Scientist: How does a nanobody hold on to a helical surface where charged side chains, which prefer water, are mixed with hydrophobic ones, which prefer cover? That is the problem posed by this carboxymuconolactone decarboxylase-like domain-containing protein from Planctomycetota.

The target sequence is: MARRRGRCVCHNAIFDPSDSRRGDNMIPKRYRQMHADHPEYMRAYEDLGKAARESGPLNDREVALVKLAISLGAGLEGAAHSHCRKALEAGCTPDDLRHVAMLSAPTIGFPTMMRAKSWVEDVIDPKPE

The starting nanobody is: EVQLVESGGGVVQPGGSLRLSCAASGFAISSGAAYWYRQAAGIERELIASIAVPGAPNYVDSVKGRFTISRDNSENTMYLQMNSLRAEDTGLYYCAKIEWRREPGGRPRLYANLVWGQGTLVTVSS

Co-folded model of the target and the binder:
């Protein structure tokens, strides 16, 4: 019998504010599968996240923008989309997210910044196909 | 039907106070981030305050200490308490809320759609 795939997507769980209204792809299947297959690993991972969040004075808005910036700098498209959604849920605005992408160019270069900006725009200004 | 309706605008003197209301229908006002914007004549809308769940409210510098954003979940309403009003606070005040939508086509992807109210006018004048 086919087994459902694991889920590893940021913050689309039932209790995740970015997914608050719906249970369809709001709760990543890869993330749920990781919990089913590796519960202690995932508990430790989530505890690390809490400890990291609590280790300093940054507020929820600042934390969200930093996590987005890390995802953009690391070139992780899926994580960038997810952190855009989490940043908006934390009260950041679309203009805040655009600014994070623009700030990356002196560090990661202009072509790489343009790619990062396109990932932000995927969430806040989707283009017609 | 997702809808936001602002009320509470009016004419006040400098130094006065107003409380704006943003009544939500078709969704819970507590279900994520919500915002207040204002638009003065001839200028683009500007963000002035935001509130998230959970999280502290955020304000632009020009209103910090004078304006307070809040929510009342039992009335499904967001508020903006405006104190120490100045002439430059005159404008049309909008509330806004992110509605998450799925991108059409074969690939499911969530994007943010801003839902806007129609606005309530605040005039600060002697």
């Amino acid at each position: 019998m086919a087994r459902r795939r694991g889920r590893c997507v940021c913050h689309n769980a039932i209790f995740d504010p970015s997914d608050s209204r719906r249970g369809d792809n709001m709760i990543p299947k890869r993330y749920r599968q990781m919990h089913a297959d590796h519960p202690e690993y995932m508990r430790a991972y989530e505890d690390l996240g809490k400890a990291a969040r609590e280790s300093g004075p940054l507020n929820d808005r600042e934390v969200a923008l930093v996590k987005l910036a890390i995802s953009l700098g690391a070139g992780l498209e899926g994580a960038a989309h997810s952190h855009c959604r989490k940043a908006l849920e934390a009260g950041c605005t679309p203009d805040d997210l655009r600014h994070v992408a623009m700030l990356s160019a002196p560090t990661i270069g202009f072509p790489t910044m343009m790619r990062a900006k396109s990932w932000v725009e995927d969430v806040i200004d989707p283009k017609p196909e | 039907e997702v809808q936001l309706v602002e009320s509470g605008g009016g004419v006040v003197q400098p130094g006065g106070s107003l409380r704006l209301s943003c009544a939500a229908s078709g969704f819970a006002i507590s279900s994520g981030a919500a915002y207040w914007y204002r638009q003065a004549a001839g200028i683009e809308r500007e963000l002035i305050a935001s509130i998230a769940v959970p999280g502290a409210p955020n304000y632009v510098d020009s209103v910090k200490g004078r304006f307070t954003i809040s929510r009342d979940n039992s009335e499904n309403t967001m508020y903006l308490q405006m104190n120490s009003l100045r002439a430059e606070d005159t404008g049309l005040y909008y509330c806004a809320k992110i509605e998450w939508r799925r991108e059409p086509g074969g690939r499911p992807r969530l994007y943010a759609n801003l839902v806007w109210g129609q606005g309530t006018l605040v005039t600060v004048s002697s």

Colleague: All structures and outcomes here are computed predictions, not measurements. Each candidate is compared with the reference, meaning the best design so far. Residues are numbered sequentially along each chain, without an antibody scheme.

Scientist: What does R109T, in the binder's CDR3, do?

Colleague: The prediction is essentially unchanged, so the reference stays. Arg109 only grazes the target's Asn25, and threonine finds no lasting partner as the pose shifts. The long, charged side chain apparently contributes little here.

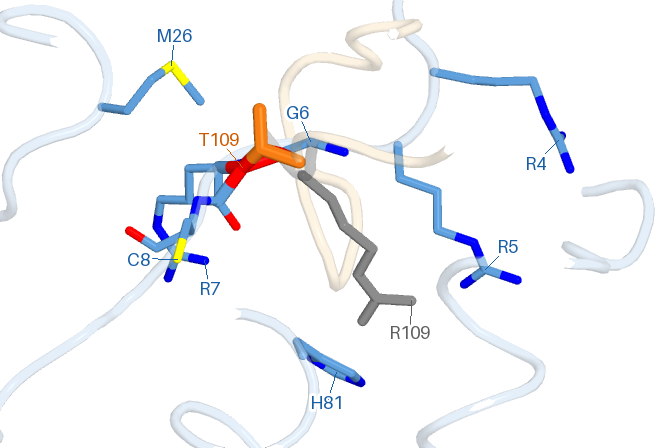
R109T is shown with the old side chain gray, the new one orange, and target residues, including Arg5, Met26 and His81, blue. Each close-up shows one of several predicted models, with close polar atoms joined by dashes; the text follows the consensus of the predictions, so the two can differ.

Scientist: And G32H, in CDR1?

Colleague: That is a predicted loss. Gly32 lightly brushes the target's Glu89, and with histidine the binder cannot be placed reliably. The ring may lack room, or the loop may need glycine's backbone freedom.

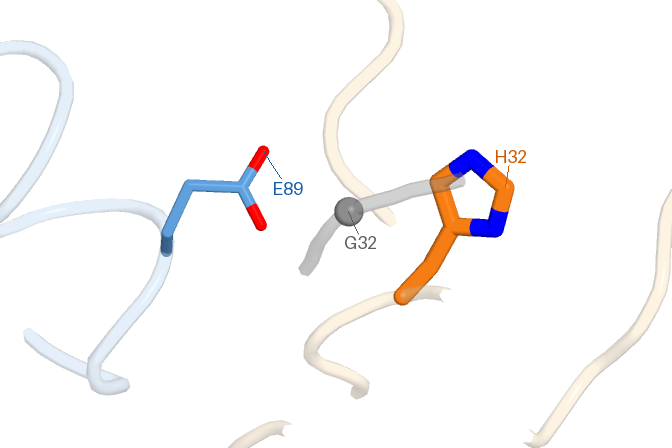
G32H is shown with the target's Glu89.

Scientist: How does W100T fare in CDR3?

Colleague: It gives a predicted loss. Trp100 lies against the target's Met26, Arg85, Leu88 and Glu89, and hydrogen-bonds to Glu89. With threonine, no dependable complex emerges. An indole can cover both hydrophobic side chains and the carbon stems of charged ones, a span probably beyond threonine.

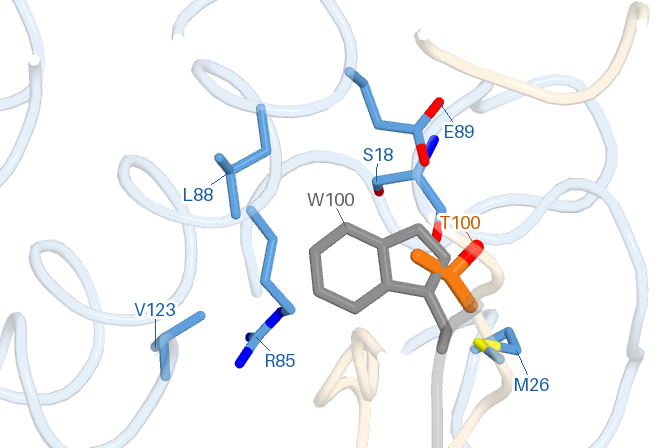
W100T is laid onto the earlier design's pose, among target residues including Met26, Arg85, Leu88 and Glu89.

Scientist: What about N58P in CDR2 together with R109N in CDR3?

Colleague: A loss is predicted for the pair. In the reference, Asn58 rests against the target's Arg61 and Arg109 hardly reaches Asn25, while this candidate's placement is uncertain. Proline restricts the backbone and removes its amide hydrogen, which might distort CDR2, but the two effects cannot be separated.

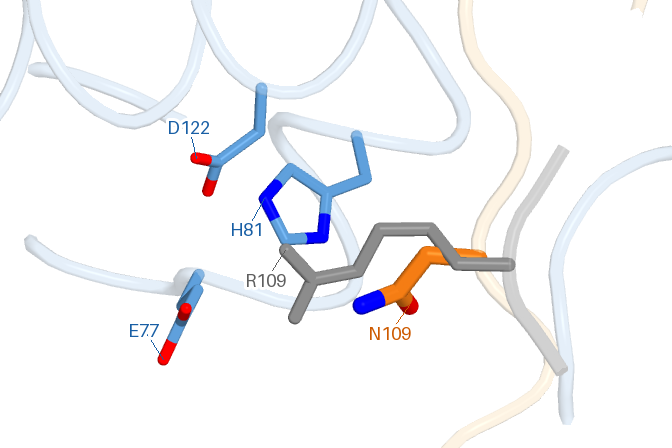
R109N is laid onto the earlier design's pose, with the target's Glu77, His81 and Asp122.

Scientist: Suppose R109N comes with Y35K, in CDR1, instead.

Colleague: Again a predicted loss, with no trustworthy pose. Tyr35 hydrogen-bonds to the backbone of the target's Cys92 and leans on Thr93. A flexible, charged lysine seems a poor substitute for a rigid ring that positions a hydroxyl, though R109N may share the blame.

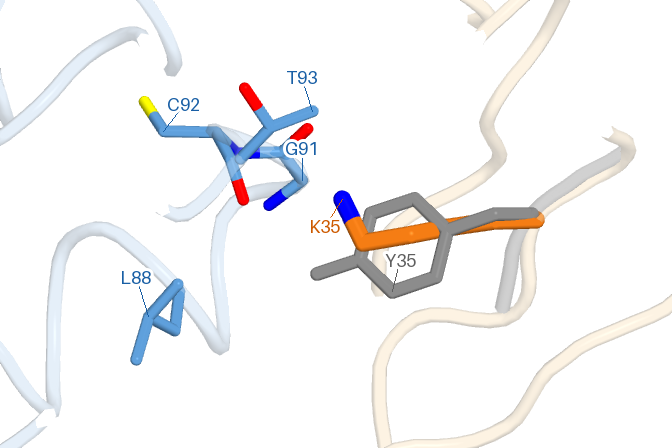
Y35K is laid onto the earlier design's pose, beside the target's Leu88, Gly91, Cys92 and Thr93.

Scientist: What happens with two tyrosines in CDR3, E103Y and R109Y?

Colleague: They bring a predicted gain, and this candidate becomes the reference. Glu103 has no regular partner, whereas Tyr103, in a shifted pose, hydrogen-bonds to the backbone of the target's Asp122 and lies against Pro126. Tyr109 exchanges arginine's faint touch on Asn25 for packing against the target's His81 and Asp122. Aromatic faces suit proline and histidine rings, so either mutation, or both, could be responsible.

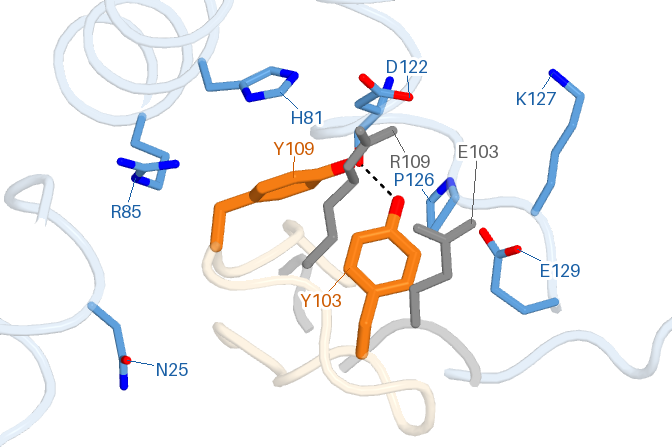
E103Y and R109Y are shown with target residues including Asn25, His81, Asp122 and Pro126.

Scientist: In the same loop, how do R101F and R102H compare?

Colleague: Together they produce a predicted loss. Phe101 reaches the target's Ile14, where Arg101 holds nothing steadily. His102 meets the target's Phe15, but gives up arginine's salt bridge to Asp19 and hydrogen bond to Asn25, along with an awkward closeness to Arg21. As the binder moves, its Trp100 and Leu110 gain backbone hydrogen bonds, while its Ala33, Ser50 and Tyr109 lose contacts with Glu89, Gly91 and Asp122, respectively. The new interactions apparently fail to repay the old.

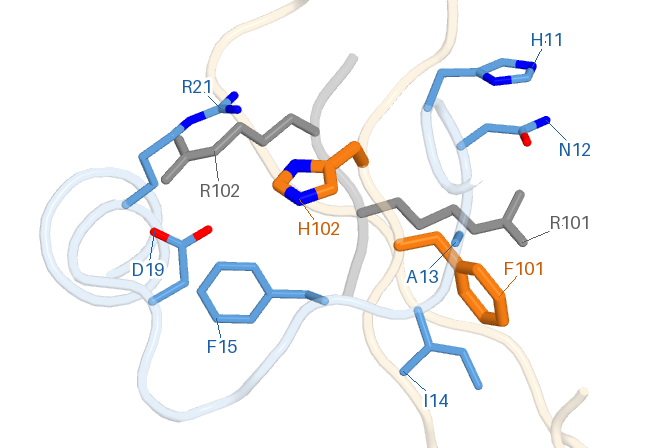
R101F and R102H are shown with target residues including Ile14, Phe15, Asp19 and Arg21.

Scientist: And S31N in CDR1 with Y111V in CDR3?

Colleague: The result is a predicted loss. Neither serine nor asparagine at position 31 engages the target consistently. Val111 still touches the target's Val123 and Pro126, as Tyr111 does, but the pose changes and the binder's Tyr103 loses its hydrogen bond to Asp122. The smaller side chain may seat the loop differently, although this pair alone cannot establish that.

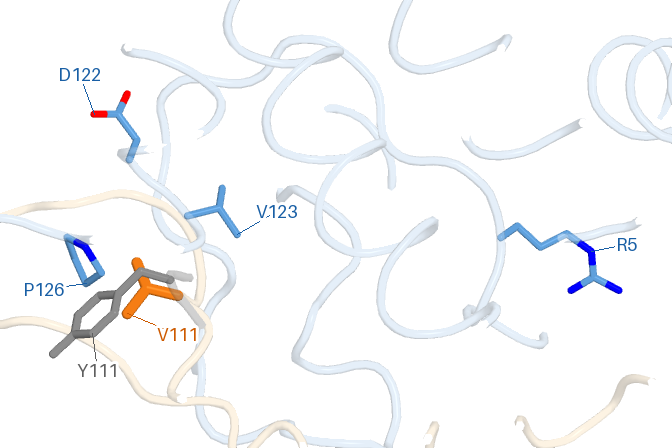
Y111V is shown with the target's Arg5, Asp122, Val123 and Pro126.

Scientist: What does Y111T do by itself?

Colleague: It too is a predicted loss. Threonine keeps the contacts with the target's Val123 and Pro126, yet the binder shifts and the same Tyr103 hydrogen bond disappears. Two small, branched replacements behaving alike suggest that the bulk of Tyr111 helps position the rest of CDR3.

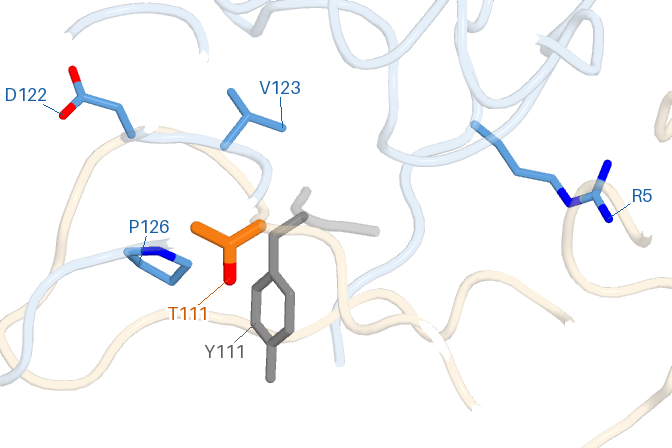
Y111T is shown with the target's Arg5, Asp122, Val123 and Pro126.

Scientist: Take W100V and R107A, both in CDR3.

Colleague: That candidate suffers a large predicted loss. In this reference, Trp100 covers the target's Arg85 and Leu88 and hydrogen-bonds to Glu89, while Arg107 forms a salt bridge with the target's Asp122. With both shortened, no convincing arrangement remains. Valine is hydrophobic but lacks the indole's breadth, and alanine cannot pair with a charge, so both may matter.

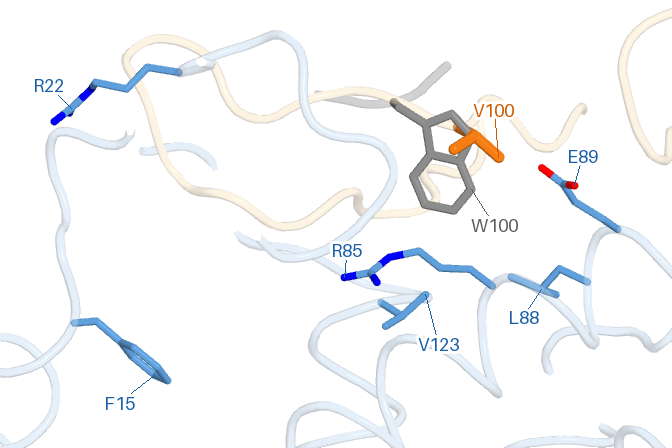
W100V is shown among target residues including Arg85, Leu88, Glu89 and Val123.

Scientist: And W100K alone?

Colleague: The predicted loss is large here as well. Lysine could in principle pair with the target's Glu89, but tryptophan's contacts give way to an unreliable pose. A thin chain probably cannot cover Leu88 as the ring does, and its charge would lie near the target's Arg85.

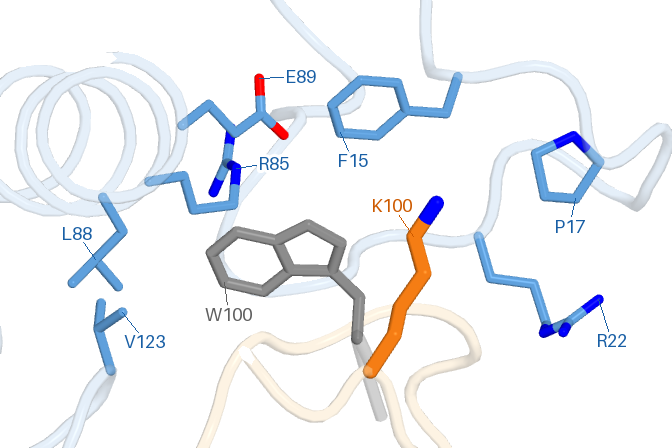
W100K is shown among target residues including Arg22, Arg85, Leu88 and Glu89.

Scientist: Further along CDR3, what comes of R102D with Y103G?

Colleague: A predicted loss. Asp102 forms a salt bridge with the target's Arg22, replacing arginine's links to Asp19 and Asn25. Gly103 retains neither tyrosine's bond to Asp122 nor its contact with Pro126. In the altered pose, the binder's Pro104 takes up Pro126, Trp100 presses on Glu89, and Tyr109 hydrogen-bonds to Asp122. Those additions seem insufficient, perhaps because glycine also loosens the loop, but neither mutation is isolated.

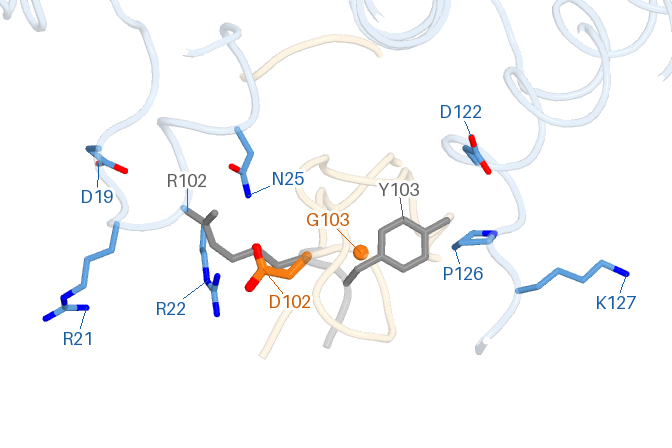
R102D and Y103G are shown with target residues including Asp19, Arg22, Asp122 and Pro126.

Scientist: How about W100R?

Colleague: It leads to a large predicted loss. Tryptophan's hold on the target's Arg85, Leu88 and Glu89 is gone, and no credible pose replaces it. Arginine has a flat end and donates hydrogen bonds, yet it fares poorly, as threonine and lysine do. The likeliest common cause is the missing broad aromatic surface.

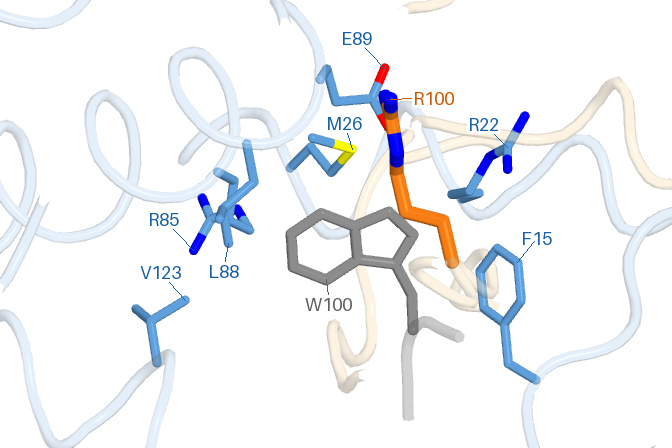
W100R is laid onto the earlier design's pose, among target residues including Met26, Arg85, Leu88 and Glu89.

Scientist: Back in CDR2, what is the outcome of N58Y?

Colleague: A gain is predicted, and Tyr58 joins the reference. Both asparagine and tyrosine lie against the target's Arg61, though the pose adjusts. An aromatic ring offers arginine a wider surface and possibly a cation–π attraction, which could explain an improvement with the same partner.

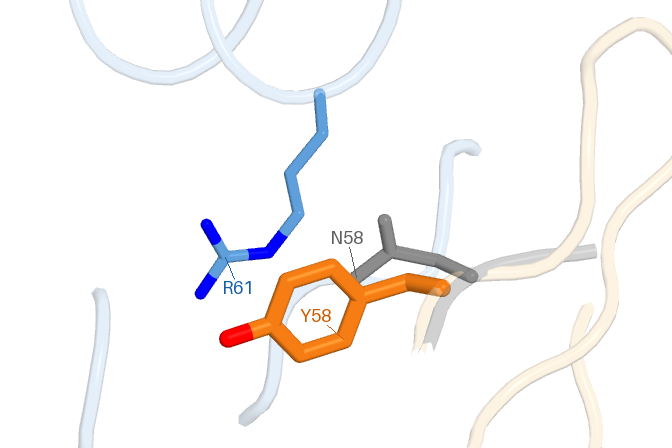
N58Y is shown beside the target's Arg61.

Scientist: And I98F, near the base of CDR3?

Colleague: That comes out as a predicted loss. Phenylalanine meets the target's Leu88 just as isoleucine does, and the binder shifts. The contacts do not explain the difference, though the ring may fit the space less well.

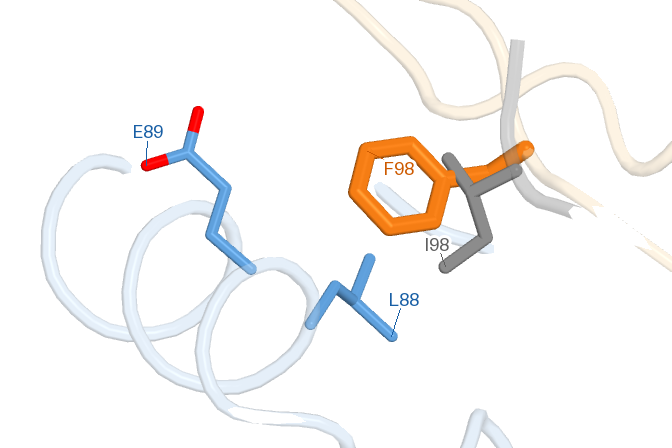
I98F is shown with the target's Leu88 and Glu89.

Scientist: What does G55R do in CDR2?

Colleague: It yields a predicted loss. Gly55 scarcely meets the target's Asp60, whereas arginine forms a salt bridge with it and lies against both Asp60 and Ala90. The pose moves, bringing the binder's Leu114 onto Pro94, but Tyr35 loses a hydrogen bond to the target's Leu88 backbone and Leu110 leaves the target's Phe15. A salt bridge must pay for displacing water, and this one may not also cover the disruption elsewhere.

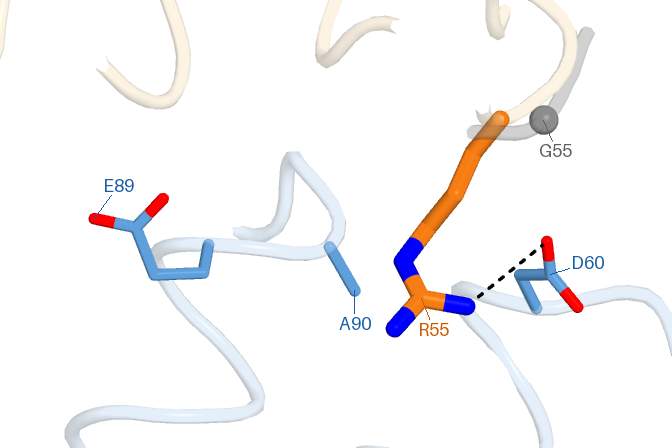
G55R is shown with the target's Asp60, Glu89 and Ala90.

Scientist: How do G105D and Y109F, both in CDR3, turn out?

Colleague: They deliver a predicted gain, and both carry forward. In the reference containing Tyr58, Tyr109 no longer has a stable contact. Phe109 settles against the target's His81 and Asp122, perhaps more easily with no hydroxyl to satisfy. Asp105 just skims the target's Pro128, where glycine has no partner, and the shifted pose also brings the binder's Tyr103 and Pro104 onto that proline. The credit belongs to the pair.

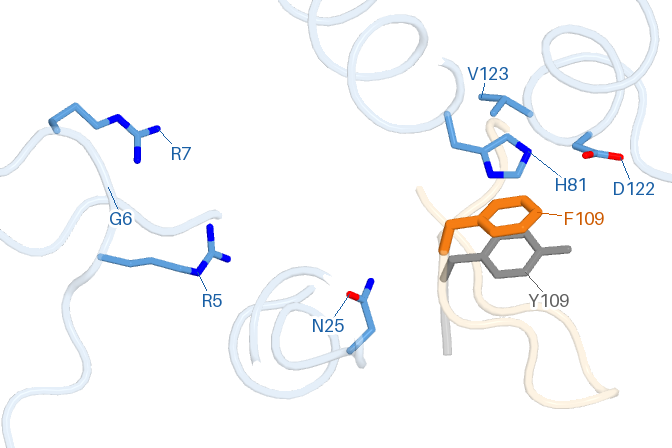
Y109F is shown with target residues including Asn25, His81, Asp122 and Val123.

Scientist: And P54N, in CDR2?

Colleague: This is a predicted gain, and it becomes the reference. Asparagine, like proline, makes only glancing contact with the target's Asp60. Next door, however, the binder's Val53 now rests on Glu89 and forms a backbone-to-backbone hydrogen bond with it. Meanwhile the binder's Ala33 leaves Glu89, and Tyr35 loses its bond to Leu88 and its packing against Gly91. Removing proline's constraint plausibly lets CDR2 make a worthwhile exchange.

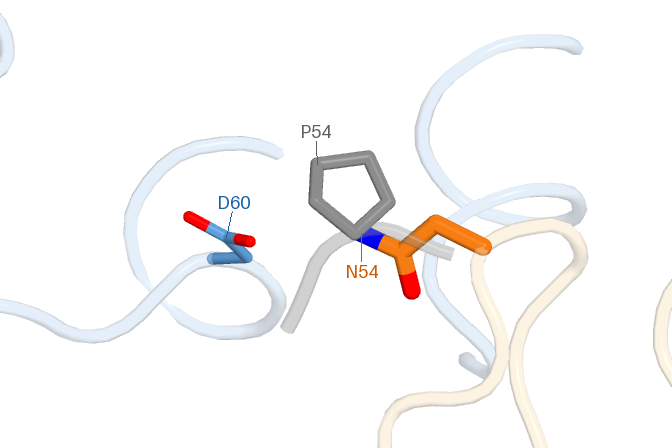
P54N is shown beside the target's Asp60.

Scientist: Which design ranks highest overall?

Colleague: The one carrying P54N, N58Y, E103Y, G105D and R109F, the last by way of tyrosine. It shows a large predicted gain over the start, and its interface is modelled with confidence.

Its sequence is: EVQLVESGGGVVQPGGSLRLSCAASGFAISSGAAYWYRQAAGIERELIASIAVNGAPYYVDSVKGRFTISRDNSENTMYLQMNSLRAEDTGLYYCAKIEWRRYPDGRPFLYANLVWGQGTLVTVSS

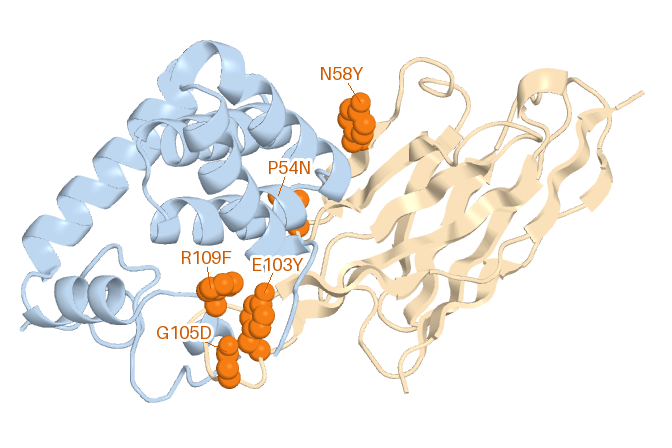
The whole final complex is shown with the target pale blue, the binder pale orange, and side chains that differ from the start as orange spheres.

Scientist: So what does this target want from a binder?

Colleague: The predictions favor an aromatic CDR3 built around Trp100, which finally covers the target's Met26, Arg85, Leu88 and Val123, with isoleucine preferred to phenylalanine at nearby position 98. The binder's Tyr103, Phe109 and Tyr111 spread over His81 and the target's stretch from Asp122 to Pro128. Tyrosines also suit binder position 58, against Arg61, and position 35, against Cys92 and Thr93. Hydrogen bonds to the target's backbone accompany this packing, from Tyr35 to Cys92, Ser50 to Gly91, Val53 to Glu89, Tyr103 to Asp122 and Ala112 to Val123.

They also favor asparagine over proline at binder position 54, and keeping glycine at 32 and 55. They disfavor small or positively charged replacements for Trp100, small branched residues at 111, and new salt bridges that come at the expense of existing packing and hydrogen bonds.